# Editing a nanobody at the GrpE interface

A glutamate sits on a strand of GrpE, with a tyrosine, a lysine and a valine from the starting nanobody gathered around it. The target is this nucleotide exchange factor from Sutterellaceae, and the binder is a 121-residue VHH. All structures here are models, and every verdict on binding comes from computation rather than measurement.

Target sequence: MPSEQQLTKAIINMAVEAWHFKEAFEQMIAKAKPEDQVRYRNQLKWSLQRTKEALATAGLHVADIPEGMPFNPSLKITAVNMDEFEPGDDIVIEQVLEPTILTADNRIAHIGSATLATAAEFNATSEPA

Starting nanobody: QVQLQESGGGLVQAGGSLRLSCTYSGQTFLVYAFGWFRQAPGKERETVATITLKVGRTQYADAVKGRFTISRDNAKDTVYLEMNSLKPEDTAVYYCASLRYISGRLQVLNWGQGTQVTVSS

The two are predicted to dock like this:
Amino acid sequence: MPSEQQLTKAIINMAVEAWHFKEAFEQMIAKAKPEDQVRYRNQLKWSLQRTKEALATAGLHVADIPEGMPFNPSLKITAVNMDEFEPGDDIVIEQVLEPTILTADNRIAHIGSATLATAAEFNATSEPA
Amino acid sequence: QVQLQESGGGLVQAGGSLRLSCTYSGQTFLVYAFGWFRQAPGKERETVATITLKVGRTQYADAVKGRFTISRDNAKDTVYLEMNSLKPEDTAVYYCASLRYISGRLQVLNWGQGTQVTVSS
Repeated sequence: MPSEQQLTKAIINMAVEAWHFKEAFEQMIAKAKPEDQVRYRNQLKWSLQRTKEALATAGLHVADIPEGMPFNPSLKITAVNMDEFEPGDDIVIEQVLEPTILTADNRIAHIGSATLATAAEFNATSEPA
Repeated sequence: QVQLQESGGGLVQAGGSLRLSCTYSGQTFLVYAFGWFRQAPGKERETVATITLKVGRTQYADAVKGRFTISRDNAKDTVYLEMNSLKPEDTAVYYCASLRYISGRLQVLNWGQGTQVTVSS
């Protein structure tokens, strides 16, 4: 029988993979026919809520670190390209590569990772070329 | 899972120009960046240029800075390498690649088949 430690690691791994599937599914929704997009978003929303509830039963939750959020070193996420920036740069989370999973008391159960960009670079991608 | 197809290679005289194209298809949710790499006979494959998918930040090998430009057109799912002021030492097979972070390191996820660029003196 697996240990409690092994079961917790398995739950975390499943949560990380479900997060990746969510990202892939959002891309698929964006390419679907407009009449289907609302239904698919509702299905995704329902699935994400049930996943959140399952993690909460294990005393876990996904840290809320959205793309575009100002970066600071106290964020509970690993920045993989921090060395590309200078002190004083206005830095934001560009892309979350792997989510951070926290315990109910907000201690790190699994450290995620993200890339950084300057706020200017990030905001420029929201305008038409 | 990402399929890559290069085109635009050929024979060109030194000082000339050439534009390579790389059309990609499939799922890009794992892709952080696209890149052009090259391999000359008897040498290791080397990075030429990269462009990130989200914000479009570019990086270039020192040997090509100021002569090559990487760009992409999201509407056409295509990455370009515009090569100007070509030199005989630019002769190589050029490969398009998709890149992903794995364990904090940027690694090639998929390679294209390659296109030959030959620069004659």

Numbering runs sequentially along each chain, not by an antibody scheme. That glutamate is GrpE's Glu94. Each round modifies the reference, meaning the best design so far, and is compared with it.

## Round 1: T28L, K54Y, G104H

Let's talk about T28L, K54Y and G104H. Together they leave predicted binding about the same, so the reference stays.

In CDR1, Leu28 only grazes GrpE's Gln27, as threonine does. In CDR2, Tyr54 gives up the lysine's salt bridge to target Glu67 and its contact with Gln95, lying against Glu94 and Phe122 instead. In CDR3, His104 reaches target Thr78 and Val80, where glycine offers almost nothing. The added packing may offset the lost charge pair.

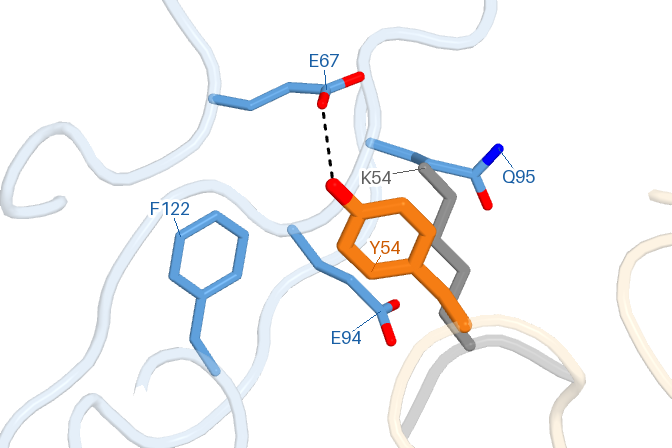
K54Y near Glu67, Glu94, Gln95 and Phe122, with the old side chain gray, the new one orange and target residues blue. These views use one predicted model apiece and draw its polar contacts as dashes; a bond that most other predictions lack is treated as absent in the text.

## Round 2: R57K

The R57K variant is predicted to be about as able to bind GrpE, and it is not kept.

Arg57 in CDR2 forms salt bridges with target Glu84 and Glu121, rests on Phe85 and hydrogen-bonds to the Leu116 backbone. Lysine loses the last two interactions but keeps both bridges and leans on Glu121. Positive charge seems to be the main requirement in this acidic patch.

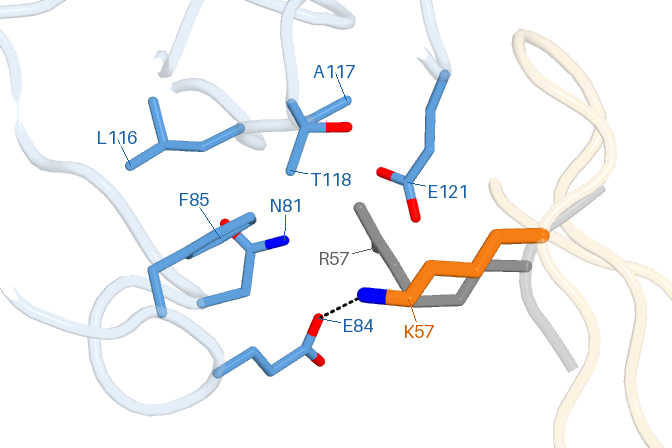
R57K with target Glu84, Phe85, Leu116 and Glu121.

## Round 3: F29R, Y32W, G104P

After F29R, Y32W and G104P, predicted affinity is far lower, and all three are dropped.

In the reference, CDR1's Phe29 lies on target Ala24 and Gln27, while Tyr32 hydrogen-bonds to Glu94. The variant has no reliable bound model. A new charge, a larger ring and a constrained CDR3 backbone could each contribute.

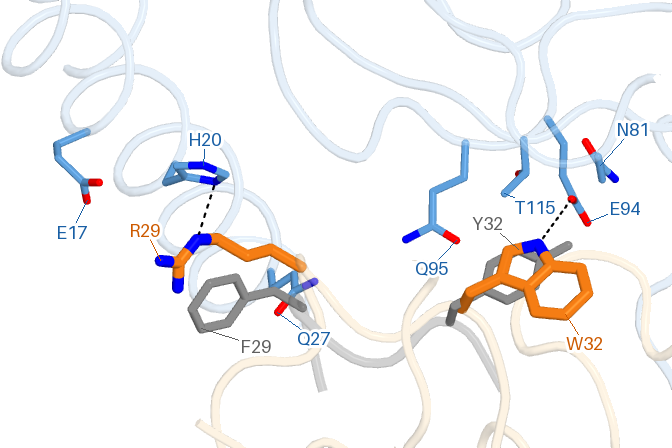
F29R and Y32W near target His20, Gln27, Glu94 and Thr115.

## Round 4: Y32F

Take Y32F on its own. It hurts predicted binding, so tyrosine stays.

This replacement removes only a hydroxyl. Phe32 still rests on target Thr115, but both the hydrogen bond and the packing with Glu94 disappear. The hydroxyl probably ties the ring to that carboxylate.

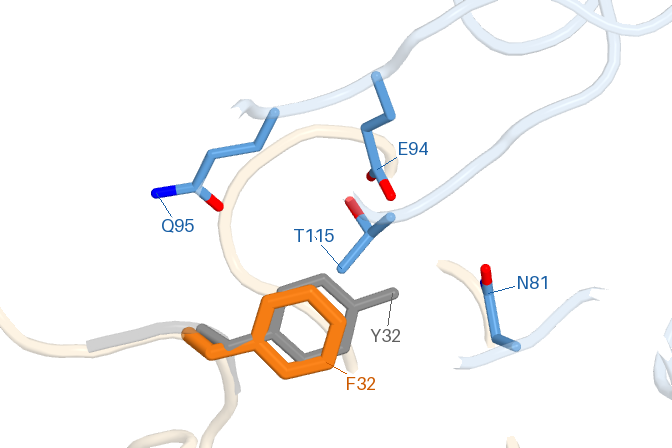
Y32F with target Glu94, Gln95 and Thr115.

## Round 5: G104N

The G104N variant is expected to bind GrpE better, and it becomes the reference.

Gly104 hardly reaches target Val80, whereas asparagine sits against it and hydrogen-bonds to Ser113. A small amide plausibly suits a spot with both a nonpolar surface and a hydroxyl. CDR2 gains too: Arg57 adds a hydrogen bond to the target's Glu84 backbone and packs against Glu121, while binder Gln59 meets Glu84.

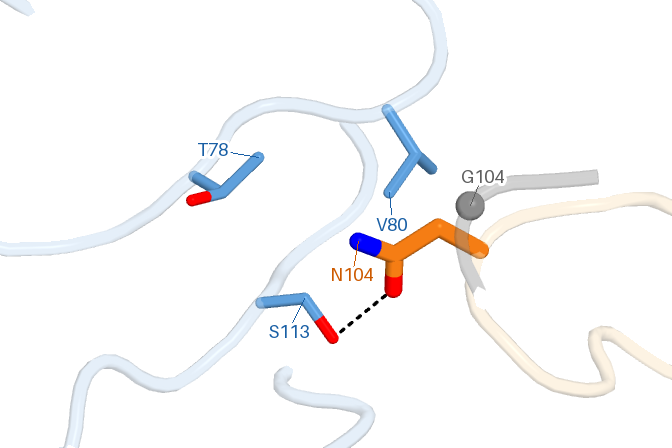
G104N with target Thr78, Val80 and Ser113.

## Round 6: T28E, Y32Q

After T28E and Y32Q, computed affinity is far lower, and the reference is unchanged.

Glu28 turns a marginal CDR1 position into a salt bridge with target Lys31. Gln32, however, loses the tyrosine's hold on Glu94 and Thr115 and merely brushes Gln95 and Leu97. Given round 4, position 32 is the likelier culprit, though the pair is not separated.

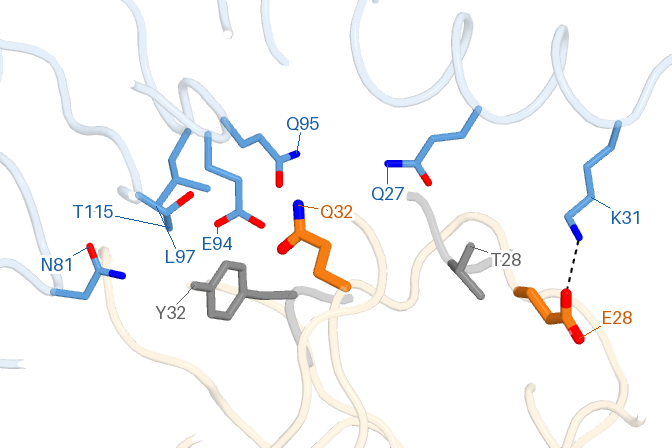
Y32Q and T28E with target Lys31, Glu94, Gln95 and Thr115.

## Round 7: T28R, F29L, Y32W

Consider T28R, F29L and Y32W, all in CDR1. They hurt modelled binding and are discarded.

Arg28 finds no stable partner, and Leu29 covers target Ala24 and Gln27 as phenylalanine does. Trp32 lies against Gln95 and Thr115 but lacks the hydrogen bond to Glu94. Extra aromatic surface appears to be a poor substitute for a well-placed hydroxyl.

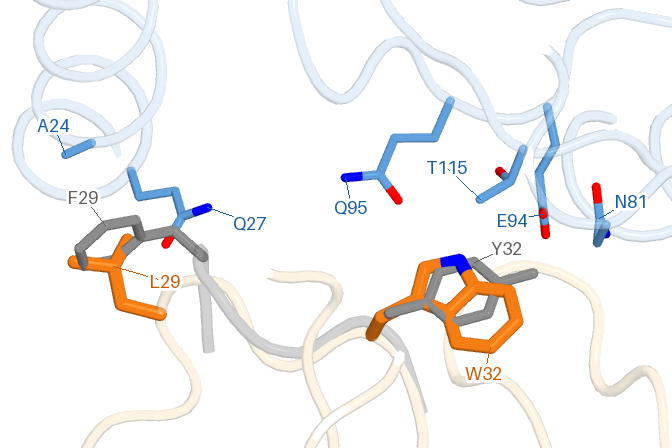
Y32W and F29L with target Ala24, Gln27, Glu94 and Gln95.

## Round 8: Y32F

The Y32F variant, now made with Asn104 present, is predicted to be less able to bind, and it is not kept.

Again the ring keeps target Thr115 and loses Glu94. Binder Arg57 also loses its hydrogen bond to the Glu84 backbone, and Gln59 leaves that residue. Getting the same result in both backgrounds strengthens the case for the hydroxyl.

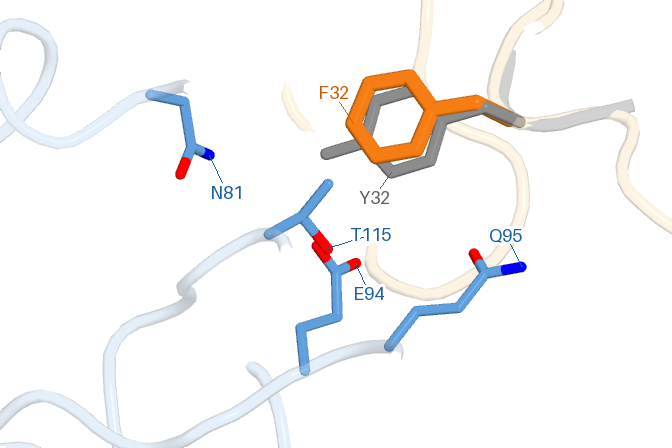
Y32F beside target Asn81, Glu94 and Thr115.

## Round 9: T28H, T52F, Y101R

After T28H, T52F and Y101R, expected affinity is far lower, so none carries forward.

Both threonines make only glancing contacts in the reference, Thr28 with target Gln27 and CDR2's Thr52 with Glu94. Tyr101 in CDR3 covers target Val80, Leu97 and Thr115. No dependable pose emerges for the variant. Arginine may be ill suited to that largely nonpolar patch, and Phe52 could crowd Glu94.

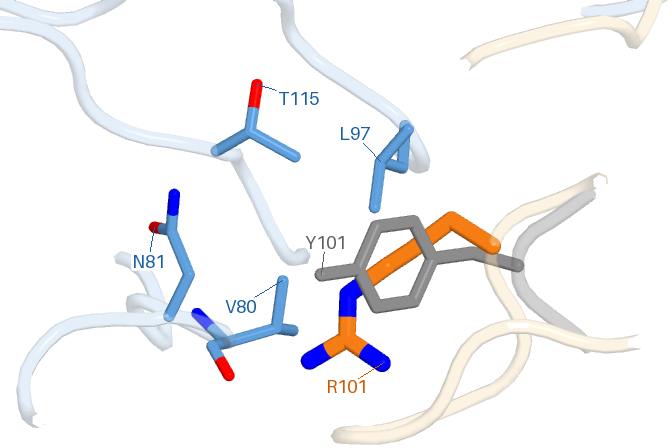
Y101R, with the variant laid onto the earlier design's pose, near target Val80, Leu97 and Thr115.

## Round 10: V55T, Q59R

Next come V55T and Q59R in CDR2. They help predicted binding, and this design becomes the reference.

Val55 packs against target Glu94, Ala117, Glu121 and Phe122. Threonine has a similar shape but can hydrogen-bond to Glu94, and it also makes a backbone hydrogen bond with Thr125. Arg59 replaces glutamine's simple contact with Glu84 by salt bridges to Glu84 and Glu121.

The pose shifts, bringing binder Phe29 and Leu30 onto target His20. Both replacements suit an acidic surface, but neither can take sole credit.

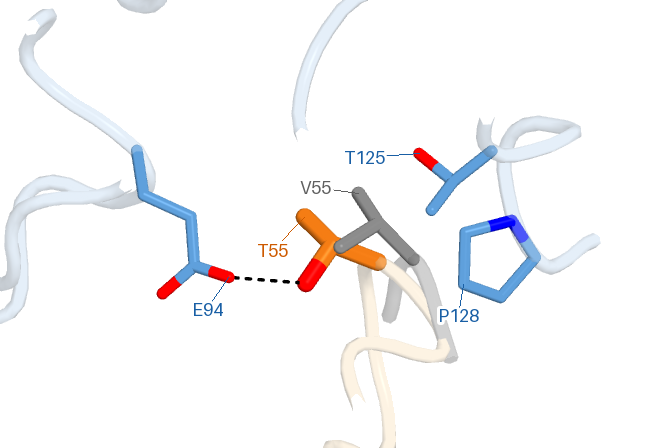
V55T, with the old binder laid onto the new pose, near target Glu94 and Thr125.

## Round 11: F29L, L53N, G56T

The variant with F29L, L53N and G56T is expected to bind less well and is set aside.

Leu29 keeps target Ala24 but loses the ring's contact with His20. In CDR2, Asn53 and Thr56 only skim target Gln27 and Thr125, like their predecessors. Reduced coverage of the helix may be responsible, although replacing glycine could also strain the loop.

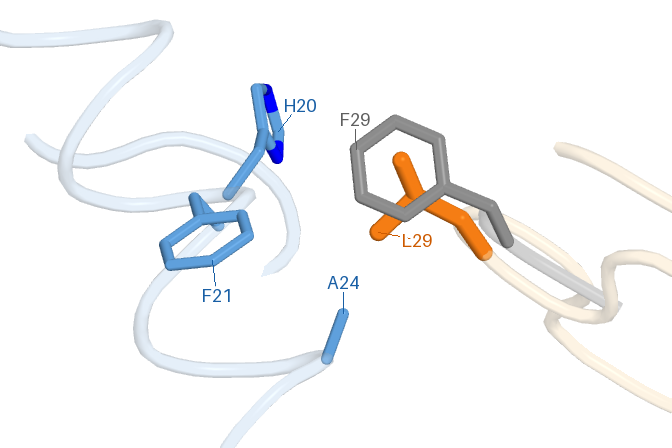
F29L with target His20, Phe21 and Ala24.

## Round 12: K54Y, Y101N

After K54Y and Y101N, predicted affinity is far lower, and the reference stands.

Here the reference's Lys54 forms salt bridges with target Glu23 and Glu67, while Tyr101 covers Val80 and Leu97. The variant cannot be placed with confidence. K54Y is tolerated in round 1, which points toward the loss of the Tyr101 ring, but the pose and accompanying replacements differ.

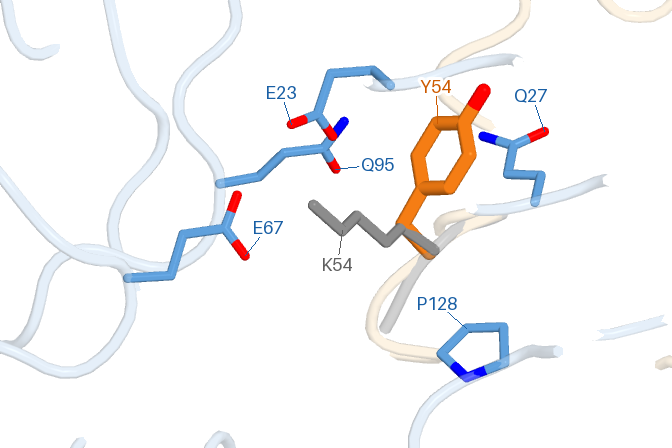
K54Y, with the variant laid onto the earlier design's pose, near target Glu23, Glu67 and Gln95.

## Round 13: Y32T, L53N, G56A

Let's talk about Y32T, L53N and G56A. They hurt computed binding badly and are dropped.

Thr32 has a hydroxyl but is probably too short to deliver it to target Glu94, and it only grazes Gln95 and Leu97. Asn53 and Ala56 lose even the faint contacts their positions have in the reference. The binder shifts, breaking salt bridges from its Lys54, Arg57 and Arg59 to target Glu23, Glu94 and Glu121, respectively.

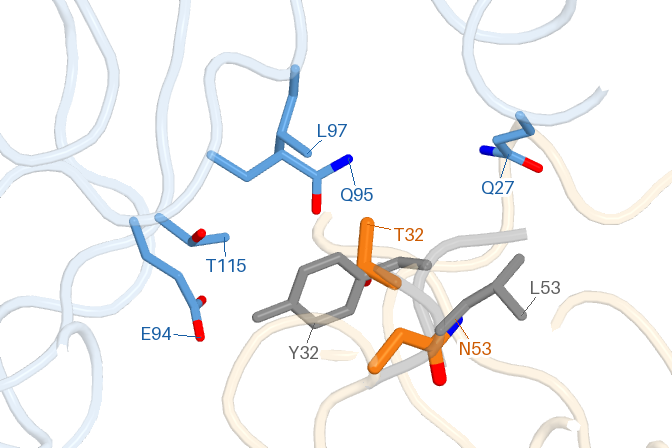
Y32T and L53N with target Gln27, Glu94, Gln95 and Leu97.

## Round 14: F29Y, L30P, T52S

The variant with F29Y, L30P and T52S is predicted to bind better, making it the new reference.

Both CDR1 positions leave target His20. Tyr29 lies across Ala24, Gln27 and Met28, and Pro30 sits on Glu23 and Ala24. Binder Val31 gains a backbone hydrogen bond to Gln27, while Ser52 hydrogen-bonds to Glu94, which threonine hardly reaches. Binder Lys54 loses its bridge to Glu23.

Proline may steady the loop, and the smaller serine may aim its hydroxyl more easily, but the gain belongs to the set.

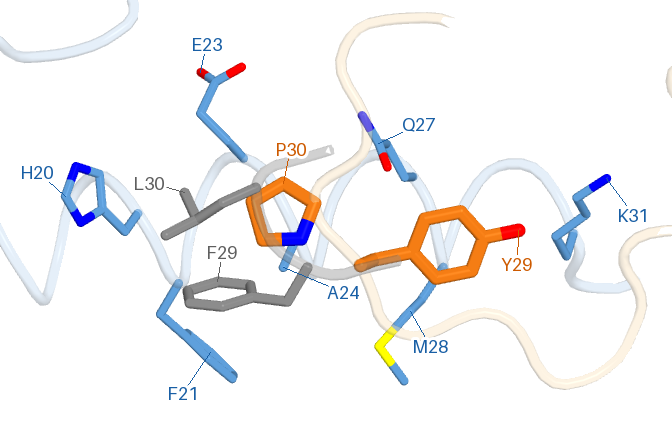
F29Y and L30P with target His20, Glu23, Ala24, Gln27 and Met28.

## Round 15: Y32R

After Y32R, modelled affinity is lower, so Tyr32 remains.

You might expect arginine to pair with target Glu94. Instead it hydrogen-bonds to Gln95 and the Val96 backbone and rests against Leu97. The pose shifts, costing the binder's Val31 its hydrogen bond to Gln27 and framework Asp77 its salt bridge to target Lys31. The new bonds apparently do not make up for the tyrosine's fit.

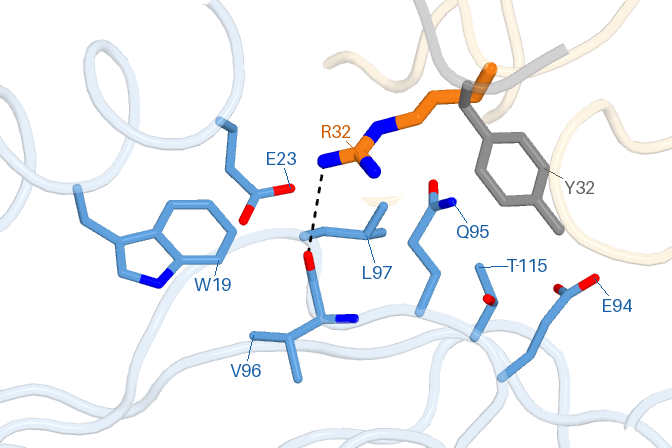
Y32R with target Glu94, Gln95, Val96 and Leu97.

## Round 16: Y32Q, T55N

Now take Y32Q with T55N. The pair hurts predicted binding severely and is not kept.

Gln32 touches target Leu97 but leaves Glu94 and Thr115. Asn55 preserves threonine's hydrogen bond to Glu94 while losing its contact with Phe122. Binder Ser52 also lets go of Glu94, so the network around that carboxylate thins, which may explain the size of the drop.

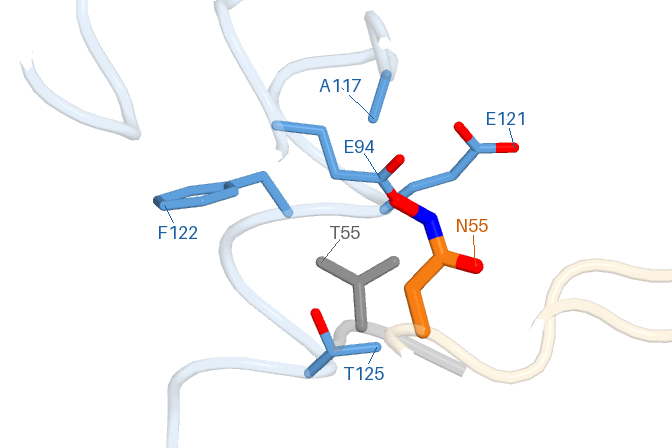
T55N with target Glu94, Glu121 and Phe122.

## Round 17: Y29W, Y101M

The variant with Y29W and Y101M is expected to be far less able to bind, and it is discarded.

Trp29 contacts target Phe21 and Ala24, giving up Gln27 and Met28. Met101 keeps only Leu97 of the patch that tyrosine covers. The binder moves, and its Tyr32 loses Glu94 despite being unedited. Being hydrophobic may not be enough at these positions if the shape differs.

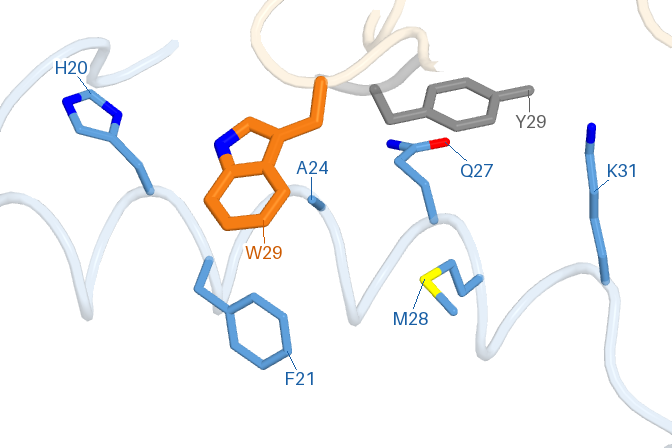
Y29W with target Phe21, Ala24, Gln27 and Met28.

## Round 18: Y29F, R59Q

After Y29F and R59Q, predicted affinity is about the same, and the reference is retained.

Both restore starting residues. Phe29 only brushes target Ala24 and Gln27, and Gln59 touches Glu84 without the salt bridge. These lost contacts do not explain the level result. It suggests that the earlier gains depend more on the accompanying replacements, though those are never tested alone.

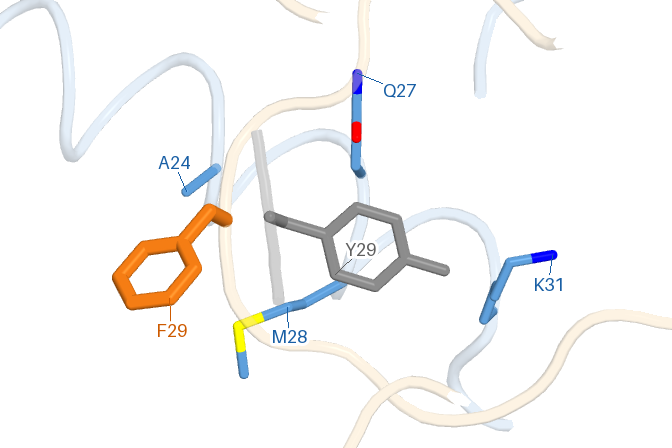
Y29F with target Ala24, Gln27 and Met28.

## What GrpE wants from a binder

The best design comes from round 14 and carries F29Y, L30P, T52S, V55T, Q59R and G104N. It is predicted to bind far better than the start, with a confidently modelled interface.

Final nanobody: QVQLQESGGGLVQAGGSLRLSCTYSGQTYPVYAFGWFRQAPGKERETVATISLKTGRTRYADAVKGRFTISRDNAKDTVYLEMNSLKPEDTAVYYCASLRYISNRLQVLNWGQGTQVTVSS

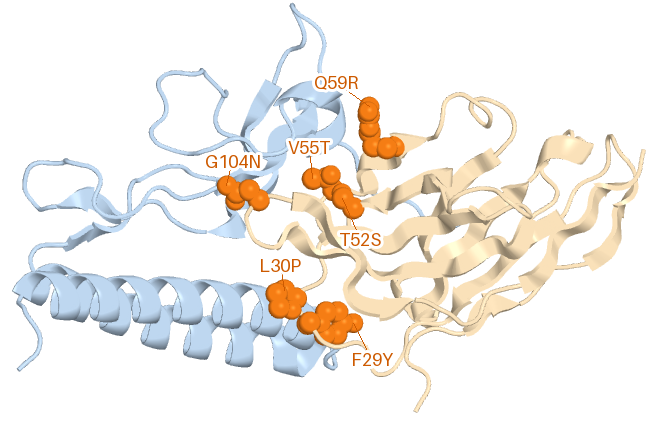
The final complex, with GrpE pale blue, the nanobody pale orange and side chains that differ from the start as orange spheres.

Above all, the predictions favor hydroxyls around GrpE's Glu94, supplied by binder Tyr32, Ser52 and Thr55. Tyr32 has the firmest support, since every variant replacing it fares worse, including phenylalanine and arginine alone.

They also favor positive charge at binder position 57, facing target Glu84 and Glu121, with lysine serving about as well as arginine. Binder Lys54 and Arg59 add salt bridges but look less essential.

In CDR3, the models favor Tyr101 over target Val80, Leu97 and Thr115, although it is only ever replaced alongside other residues. At 104, asparagine reaching target Ser113 is the one improvement isolated to a single replacement. On the target helix around Ala24 and Gln27, the favored arrangement is a phenylalanine or tyrosine at binder position 29 beside Pro30, with framework Asn74 and Asp77 engaging target Lys31.

The predictions argue against giving up either Tyr32 or Tyr101, and against counting on extra bulk or a new salt bridge to compensate for losing the hold on Glu94.